Designing an antibody Fv against DNA polymerase III subunit chi

The target is bacterial DNA polymerase III subunit chi: MTQVDFYILKEQAKANRYMLACRLVEKIYHQGRRVFIHTVSNEEARHMDRLLWTFRQGSFVPHAQLQDANSAVTPVIIGCGGDAVEESDVLINLTTDVPNFFSRFERVAEVIDKEPELKTAGRERFRFYRDRGYPLNTHEIS

The starting Fv is: VH: QVQLVQSGAEVKKPGASVKVSCKASGYTFTRHGIHWVRQAPGQRPEWMGWILPYEGETKYSQKFQDRVNLTRDTSASTVFMELINLRFEDTAIYYCIRDDDDDPWGQGTLVTVSS VL: EIVLTQSPLSLPVTLGQPASISCRSSQDVSSFLGGSFLNWFQQRPGQSPRRLIYKASNRDSGVPDRFSGSGSGTDFTLRISRVEAEDIGVYYCMQNPRSQKTFGQGTRLEIK

The two are predicted to dock like this:
């Protein structure tokens, strides 16, 4: 069953959701796992693509956007509204809704940024998983 | 307090099937998954599969996927494990376990397969 | 796939003496995402397994303080500071990677 982790940025946190996603991707990649990053728009996908090259000096994580990915050699794939049918390991959700394909993944990382409307959407997603019995963990990030 | 109460021991012949029930109490039934494991004499516990009672989603171990079926009755807060085409090596104690805390286990149901 | 290897498989002890049980995981599955953690179970003859330790080192409710867990990464230890007669049974380590419960071979604790 899908295991769900909520990463909640506290008001005092210096990172935003994109920077937190980069830190998560790096850690997951070094554990030998694959990541699909689900974004709300093509602009967000391009932002994540560029940020993964630059967020930390000395970090090198192979990644590509979904339309350009070769799953045989690309462990981190970034998609906007697409269905990455070959991906089933780790999902990082940067959108406001639970994607209808979430349960194909072994793990979901839900990232909740500080803005009030993003917090409200995050509470709705938390209730969705809780009511359905998915294992839940919450991590507060400061 | 969380409690999982299983149906009683069963004796079956090779080629038959068995259906074991697990009645849950002390929590919101649909908010937790249920695992099934079995333990043959002198062996470690062996995972068979899980069910999420809310929508009835299941996953089975590759070893059992062709012979095991997990179902639930939400109105009775009960999960069922059915194992078909029984063999002598299926003789074991079968346990249900609530996901998240792995405690308590059900009391176990002995299934004996003999001719 | 994760393999848990326990040692020893049989552990005869004298009452009142310490006991130590080792568990080695073939992979480190703990993670920033709240990954699979090592748990310890006690199974007395004729009973269901009972959880003693969760997340490598936390005692479950009602577990005597003579039981302790330690370790990280791939190497974990269950310790009993003073063995009592009621501690006889089989001890299992367990991890739950990808929602599939994986158990060690078990360690049978017996009184000499």
């Amino acid at each position: 069953m899908t295991q769900v982790d909520f990463y909640i940025l506290k008001e005092q946190a210096k990172a935003n959701r994109y920077m937190l996603a980069c830190r998560l991707v790096e850690k997951i990649y070094h554990q030998g796992r694959r990541v699909f990053i689900h974004t709300v728009s093509n602009e967000e996908a391009r932002h994540m693509d560029r940020l993964l090259w630059t967020f930390r000096q000395g970090s090198f994580v192979p990644h590509a956007q979904l339309q350009d990915a070769n799953s045989a050699v690309t462990p981190v794939i970034i998609g906007c509204g697409g269905d990455a049918v070959e991906e089933s390991d780790v999902l990082i959700n940067l959108t406001t809704d639970v994607p209808n394909f979430f349960s194909r993944f072994e793990r979901v990382a839900e990232v909740i940024d500080k803005e009030p409307e993003l917090k409200t959407a995050g509470r709705e997603r938390f209730r969705f998983y809780r009511d359905r019995g998915y294992p839940l963990n919450t991590h507060e990030i400061s | 307090q969380v409690q999982l109460v299983q149906s009683g021991a069963e004796v079956k012949k090779p080629g038959a099937s068995v259906k074991v029930s697990c009645k849950a109490s002390g929590y919101t039934f649909t908010r937790h998954g249920i695992h099934w494991v079995r333990q043959a004499p002198g062996q470690r516990p062996e995972w068979m599969g899980w069910i999420l009672p809310y929508e009835g989603e299941t996953k089975y171990s590759q070893k059992f996927q062709d012979r095991v079926n997990l179902t639930r009755d939400t109105s009775a807060s009960t999960v069922f494990m059915e194992l078909i085409n029984l063999r002598f090596e299926d003789t074991a104690i079968y346990y249900c376990i609530r996901d998240d805390d792995d405690d308590p286990w059900g009391q176990g149901t002995l299934v004996t397969v003999s001719s | 796939e994760i393999v848990l290897t326990q040692s020893p498989l049989s552990l005869p002890v004298t009452l009142g003496q310490p006991a130590s049980i080792s568990c080695r995981s073939s992979q480190d599955v703990s993670s920033f995402l709240g990954g699979s953690f090592l748990n310890w179970f006690q199974q007395r003859p004729g009973q269901s397994p009972r959880r003693l330790i969760y997340k490598a080192s936390n005692r479950d409710s009602g577990v005597p303080d003579r039981f302790s867990g330690s370790g990280s990464g791939t190497d974990f230890t269950l310790r009993i500071s003073r063995v009592e007669a009621e501690d006889i049974g089989v001890y299992y380590c367990m991890q739950n990677p990808r929602s599939q419960k994986t158990f060690g071979q078990g360690t049978r604790l017996e009184i000499k």

Binder residues are marked HC (heavy chain) or LC (light chain) and numbered sequentially along each chain. All structures and outcomes here are computed, not measured.

In the starting model, LC Phe32 and Leu33 of CDR-L1 cover a largely nonpolar patch that includes target Tyr7, Leu24, Ile28 and Val90. CDR-H1 and CDR-H2 lie along target Arg130 to Tyr134, where a helix gives way to a loop. CDR-L3 reaches target Glu106, and both chains meet target Met1.

The first mutant combines HC glutamate 55 to aspartate with LC serine 31 to alanine. Predicted affinity declines from the starting design, which stays the reference, meaning the best design so far. The shorter acid loses its salt bridge to target Arg132, and alanine gives up the hydrogen bond to target Arg107. Either loss could contribute.

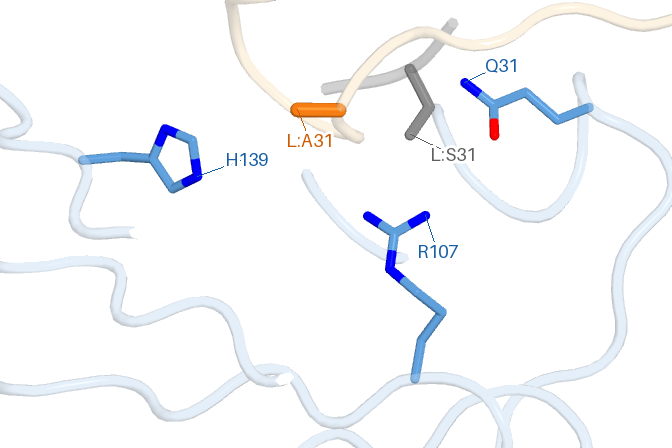
LC serine 31 to alanine, with the old side chain gray, the new one orange, and target Gln31, Arg107 and His139 blue. Here and below, any dashes link polar atoms that lie close in one sampled model; a bond that most other predictions lack is treated as absent in the text.

Carrying HC glutamate 55 to aspartate and LC proline 97 to leucine, the modelled complex appears far less stable than the reference. LC Leu97 gains a backbone hydrogen bond to target Arg107, but the bridge to target Arg132 goes again. The pose shifts, and CDR-L3 loses packing against target Met1 and Glu106.

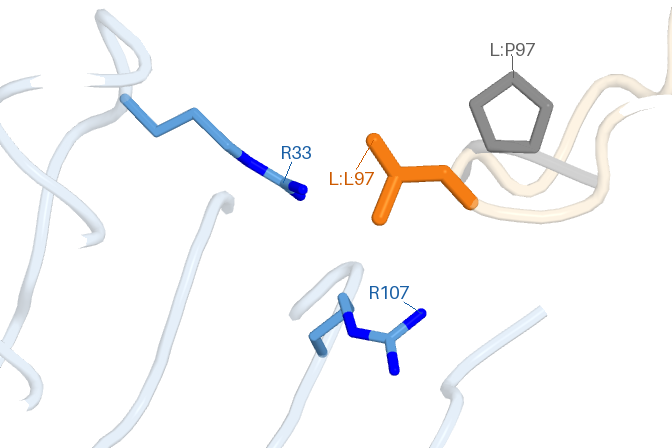
LC proline 97 to leucine near target Arg33 and Arg107, with the old binder overlaid on the new pose.

With LC valine 29 to leucine and LC proline 97 to leucine on the binder, predicted binding is down. LC position 29 has no lasting target contact in either form, and LC Leu97 only grazes target Gln3, Arg33 and Arg107. LC Leu33 loses target Ile28, which may reflect a disturbed CDR-L1.

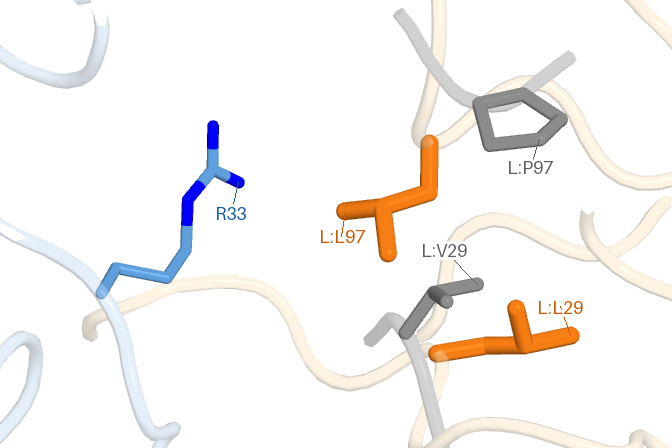
LC proline 97 to leucine and valine 29 to leucine, with target Arg33.

For HC aspartate 102 to phenylalanine with LC proline 97 to leucine, the computed binding outlook is positive, and this mutant becomes the reference. In a shifted pose, LC Leu97 makes backbone hydrogen bonds to target Gln3 and Arg107, where proline had no steady contact. Replacing proline frees a backbone amide, but the same mutation also appears in both preceding mutants. HC position 102 holds no steady target contact before or after, so it may act indirectly. The bridge from HC Glu55 to target Arg132 is lost, and so seems dispensable.

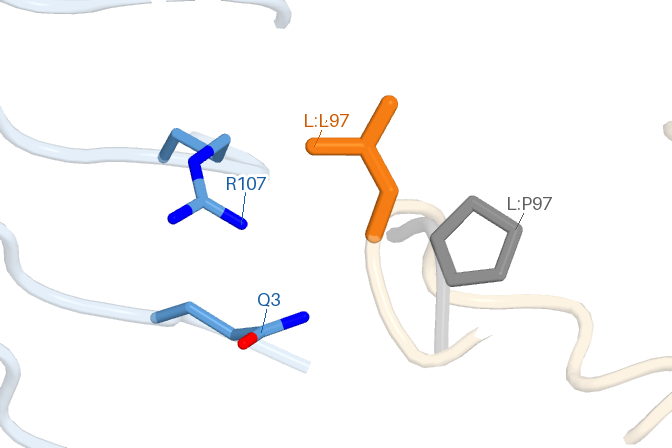
LC proline 97 to leucine beside target Gln3 and Arg107, with the old binder overlaid on the new pose.

Should HC leucine 52 to phenylalanine and HC glutamate 57 to aspartate be made, recognition is predicted to deteriorate sharply. In the reference, the leucine rests against target Arg132, Gly133 and Tyr134, and the glutamate hydrogen-bonds to that tyrosine. The mutant cannot be placed reliably, so crowding by the ring and the acid's shorter reach are only possible causes.

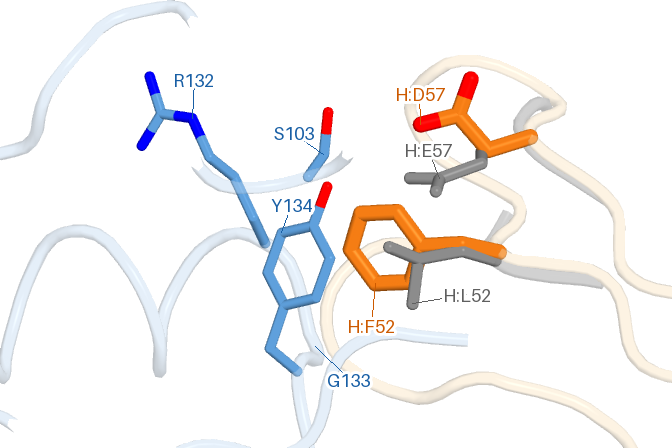
HC leucine 52 to phenylalanine and glutamate 57 to aspartate, overlaid on the earlier pose near target Arg132, Gly133 and Tyr134.

The mutant with HC glutamate 57 to asparagine and LC leucine 97 to aspartate is predicted to bind about as strongly as the reference, and is not kept. Asparagine preserves the hydrogen bond to target Tyr134. LC Asp97 trades backbone bonds for salt bridges to target Arg33 and Arg107, while LC Arg98 loses its bridge to target Glu106, so gains and losses may cancel.

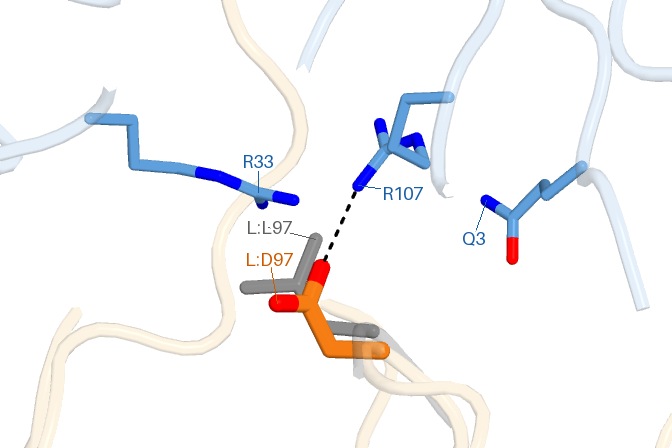
LC leucine 97 to aspartate among target Gln3, Arg33 and Arg107.

For LC leucine 33 to alanine, phenylalanine 37 to tryptophan and serine 99 to alanine, predicted affinity falls steeply. LC Ala33 meets target His139 instead of Tyr7, Leu24 and Lys27. LC Ala99 keeps only a backbone bond to target Glu106, losing the hydroxyl's bonds to that residue and target Met1. LC Trp37 still touches target Arg107. Lost packing and lost hydrogen bonds could both matter.

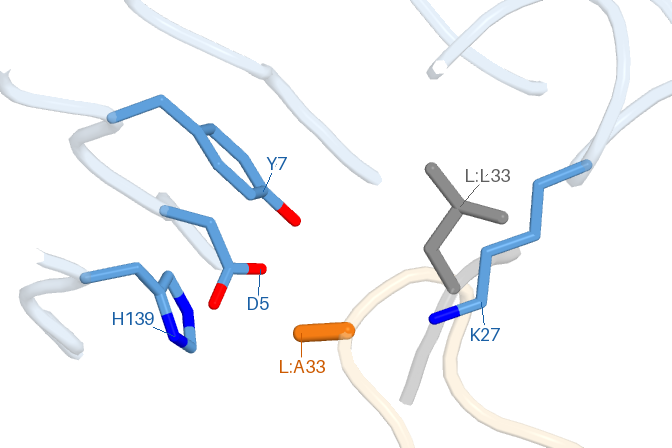
LC leucine 33 to alanine near target Tyr7, Lys27 and His139, with the old binder overlaid on the new pose.

Carrying LC glycine 35 to asparagine and phenylalanine 37 to serine, the modelled complex appears less stable. The ring lies against target Arg107 and Asn137 and the glycine brushes target His139, whereas neither polar replacement keeps a steady contact.

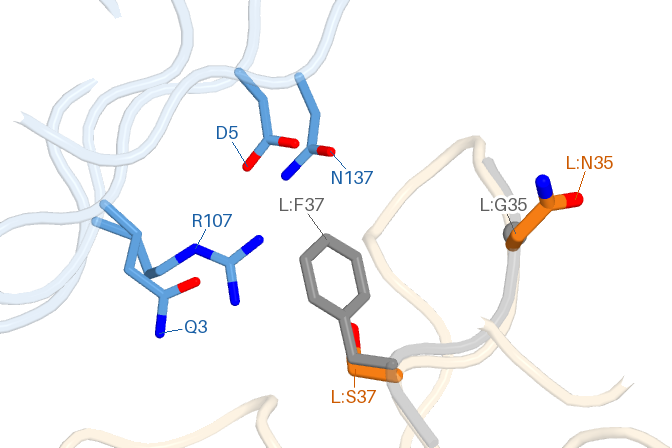
LC phenylalanine 37 to serine and glycine 35 to asparagine, with target Arg107 and Asn137.

With LC glycine 35 to proline and phenylalanine 37 to leucine, predicted binding is up, giving a new reference. Proline only brushes target His139, and leucine only brushes target Arg107, so direct contacts explain little. Target Tyr7 gains a backbone hydrogen bond with LC Phe32 while losing LC Leu33. Proline may steady the loop, though its effect is not isolated.

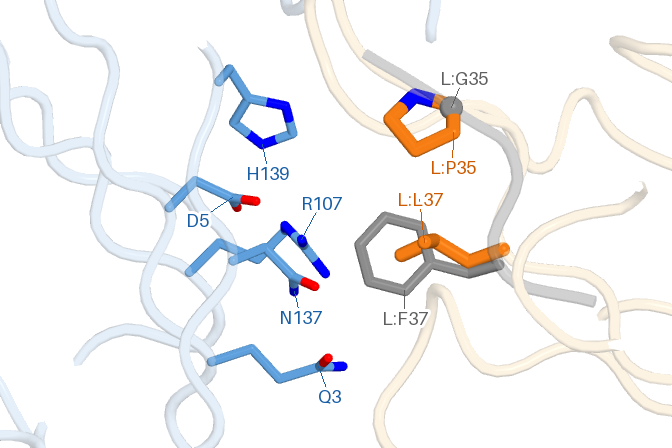
LC phenylalanine 37 to leucine and glycine 35 to proline, with target Arg107, Asn137 and His139.

For HC aspartate 101 to glutamate, LC serine 31 to alanine and LC leucine 97 to glutamine, the computed binding outlook is positive, and all three join the reference. LC Gln97 keeps the backbone bond to target Arg107 and adds a hydrogen bond to target Arg33, a natural partner for its amide. LC Ala31 takes over the backbone bond to target Tyr7, and LC Asp28 engages target Gln31. HC Glu101 scarcely reaches target Asn137. No single mutation can take the credit.

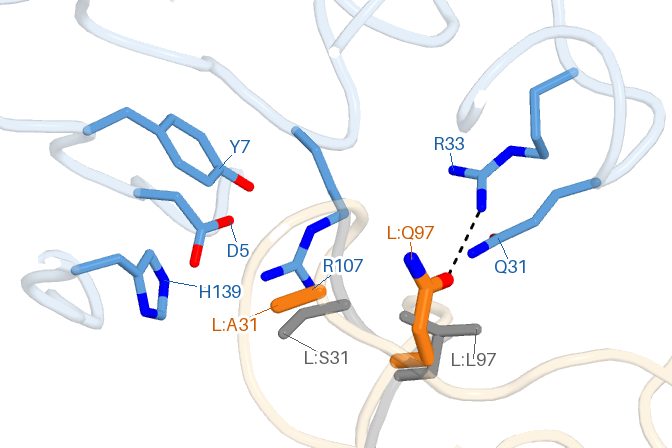
LC leucine 97 to glutamine and serine 31 to alanine, with target Tyr7, Arg33 and Arg107.

Should HC tyrosine 54 to arginine and HC aspartate 99 to histidine be made, recognition is expected to continue largely unaltered, so the reference stands. Tyrosine lies against target Asp131 and Arg132. Arginine bonds to the backbone of the former but brings like charge near the latter, perhaps offsetting the gain. Histidine retains the contact with target Pro135.

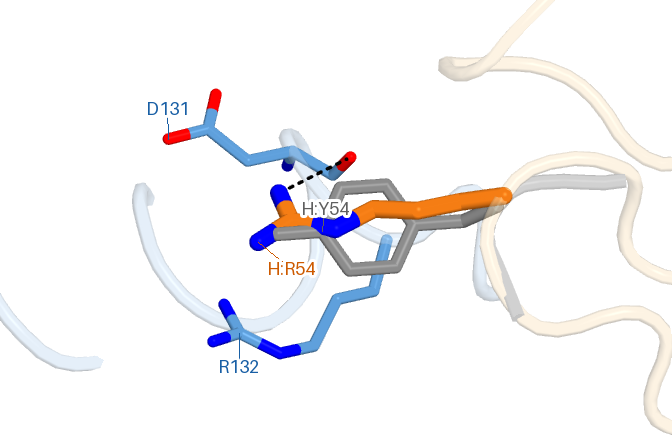
HC tyrosine 54 to arginine beside target Asp131 and Arg132.

The mutant with LC phenylalanine 32 to glycine and glycine 34 to lysine is predicted to bind far less strongly. The ring's contacts with target Lys27, Ile28, Gln31, Val90 and Arg107 vanish, lysine finds no steady partner, and the pose shifts. This suggests the loss of a hydrophobic anchor.

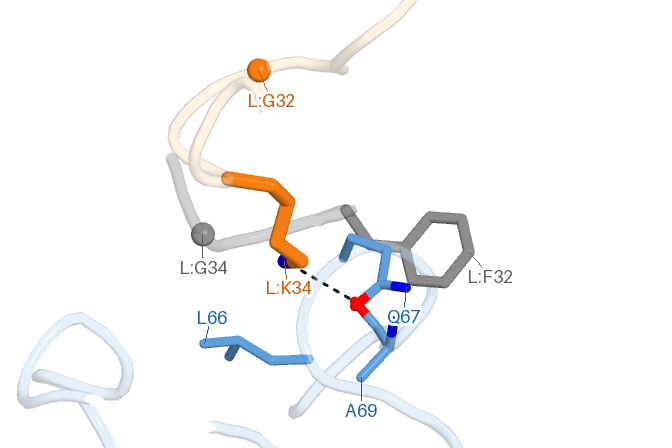
LC phenylalanine 32 to glycine and glycine 34 to lysine, with target Leu66, Gln67 and Ala69 and the old binder overlaid on the new pose.

For HC threonine 30 to serine with LC leucine 33 to serine, predicted affinity shows a large decline. The threonine only skims the target, whereas the leucine nestles against target Tyr7, Arg23, Leu24 and Lys27, making its removal the likelier cause. The Fv adopts a different pose, with a backbone bond between LC Ser33 and target Arg123.

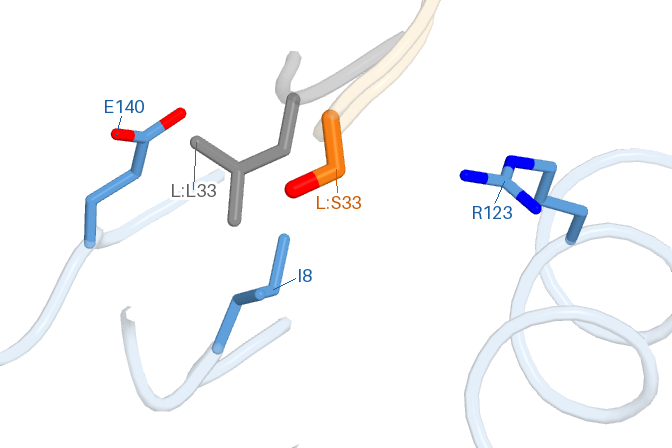
LC leucine 33 to serine near target Ile8, Arg123 and Glu140, with the old binder overlaid on the new pose.

Carrying HC threonine 30 to tryptophan, HC leucine 52 to aspartate and LC serine 99 to leucine, the modelled complex appears much less stable. No trustworthy pose emerges. Plausible causes are added bulk at the rim, a charge where leucine covers target Gly133 and Tyr134, and loss of the hydroxyl that bonds to target Met1 and Glu106.

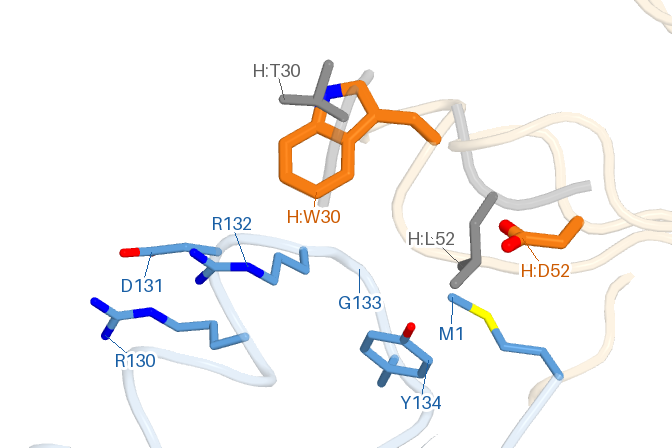
HC threonine 30 to tryptophan and leucine 52 to aspartate, with target Met1 and Arg130 to Tyr134.

With HC glutamate 57 to asparagine and LC phenylalanine 32 to tryptophan, predicted binding is about flat, and neither is kept. Tryptophan covers the same residues as phenylalanine and hydrogen-bonds to target Gln31, while LC Ser30 loses a bond there. Asparagine exchanges the bond to target Tyr134 for contact with target Met1. The patch seems to accept either ring.

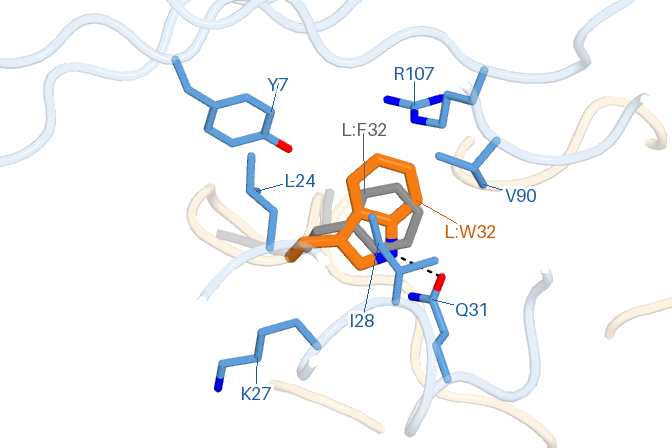
LC phenylalanine 32 to tryptophan among target Lys27, Ile28, Gln31, Val90 and Arg107.

For LC serine 30 to tryptophan, phenylalanine 32 to leucine and serine 99 to lysine, the computed binding outlook is strongly negative. Of the ring's partners, LC Leu32 keeps only target Ile28, though it adds a backbone bond to target Tyr7. LC Lys99 loses serine's side-chain bonds without forming a salt bridge to target Glu106. LC Trp30 contacts target Gln31, but LC Asp28 lets go of it.

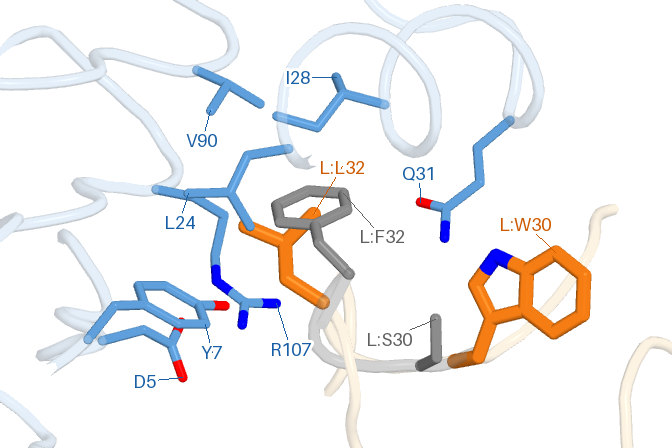
LC phenylalanine 32 to leucine and serine 30 to tryptophan, with target Tyr7, Ile28 and Gln31.

Should LC aspartate 28 to asparagine and LC leucine 33 to phenylalanine be made, recognition is predicted to deteriorate. Asparagine loses the hydrogen bond to target Gln31. Phenylalanine keeps target Tyr7 and Leu24 but leaves Arg23 and Lys27, and LC Ser30 and Ala31 lose backbone bonds, suggesting a less snug loop.

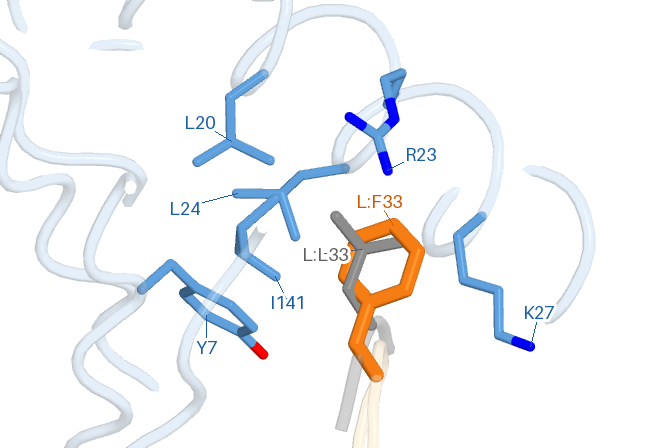
LC leucine 33 to phenylalanine among target Tyr7, Arg23, Leu24 and Lys27.

The best design overall carries HC Glu101 and Phe102 with LC Ala31, Pro35, Leu37 and Gln97. Its interface is confidently modelled, and it is predicted to bind far better than the start.

Its sequence is: VH: QVQLVQSGAEVKKPGASVKVSCKASGYTFTRHGIHWVRQAPGQRPEWMGWILPYEGETKYSQKFQDRVNLTRDTSASTVFMELINLRFEDTAIYYCIRDDEFDPWGQGTLVTVSS VL: EIVLTQSPLSLPVTLGQPASISCRSSQDVSAFLGPSLLNWFQQRPGQSPRRLIYKASNRDSGVPDRFSGSGSGTDFTLRISRVEAEDIGVYYCMQNQRSQKTFGQGTRLEIK

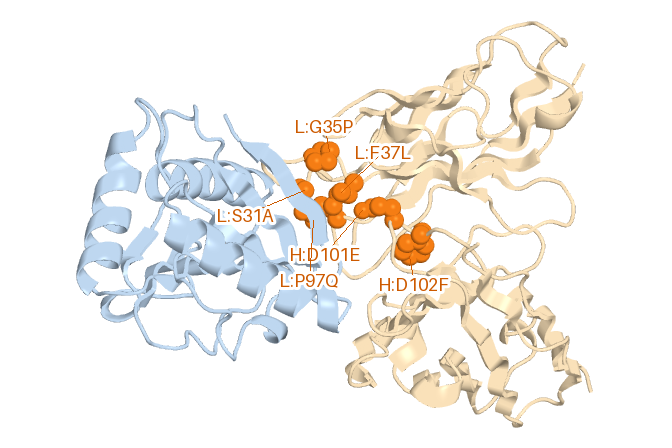
The final complex, with the target pale blue, the binder pale orange, and side chains that differ from the start as orange spheres.

The predictions favor an interface anchored by CDR-L1, with an aromatic ring at LC 32 against target Ile28 and Val90, and leucine at LC 33 against target Tyr7 and Leu24. Around these, they favor LC Asp28 and Ser30 facing target Gln31, and LC Pro35 paired with Leu37. In CDR-L3, they favor a residue at LC 97 that bonds to target Arg33 and Arg107, as glutamine does, and serine's small hydroxyl at LC 99. Leucine is best retained at HC 52, while HC 54 and 57 tolerate the polar alternatives arginine and asparagine, respectively. Because every mutant combines mutations, these preferences are inferences. On that basis, avoid shrinking LC 32 or 33, enlarging LC 33, removing the LC 99 hydroxyl, or adding bulk or charge at HC 52.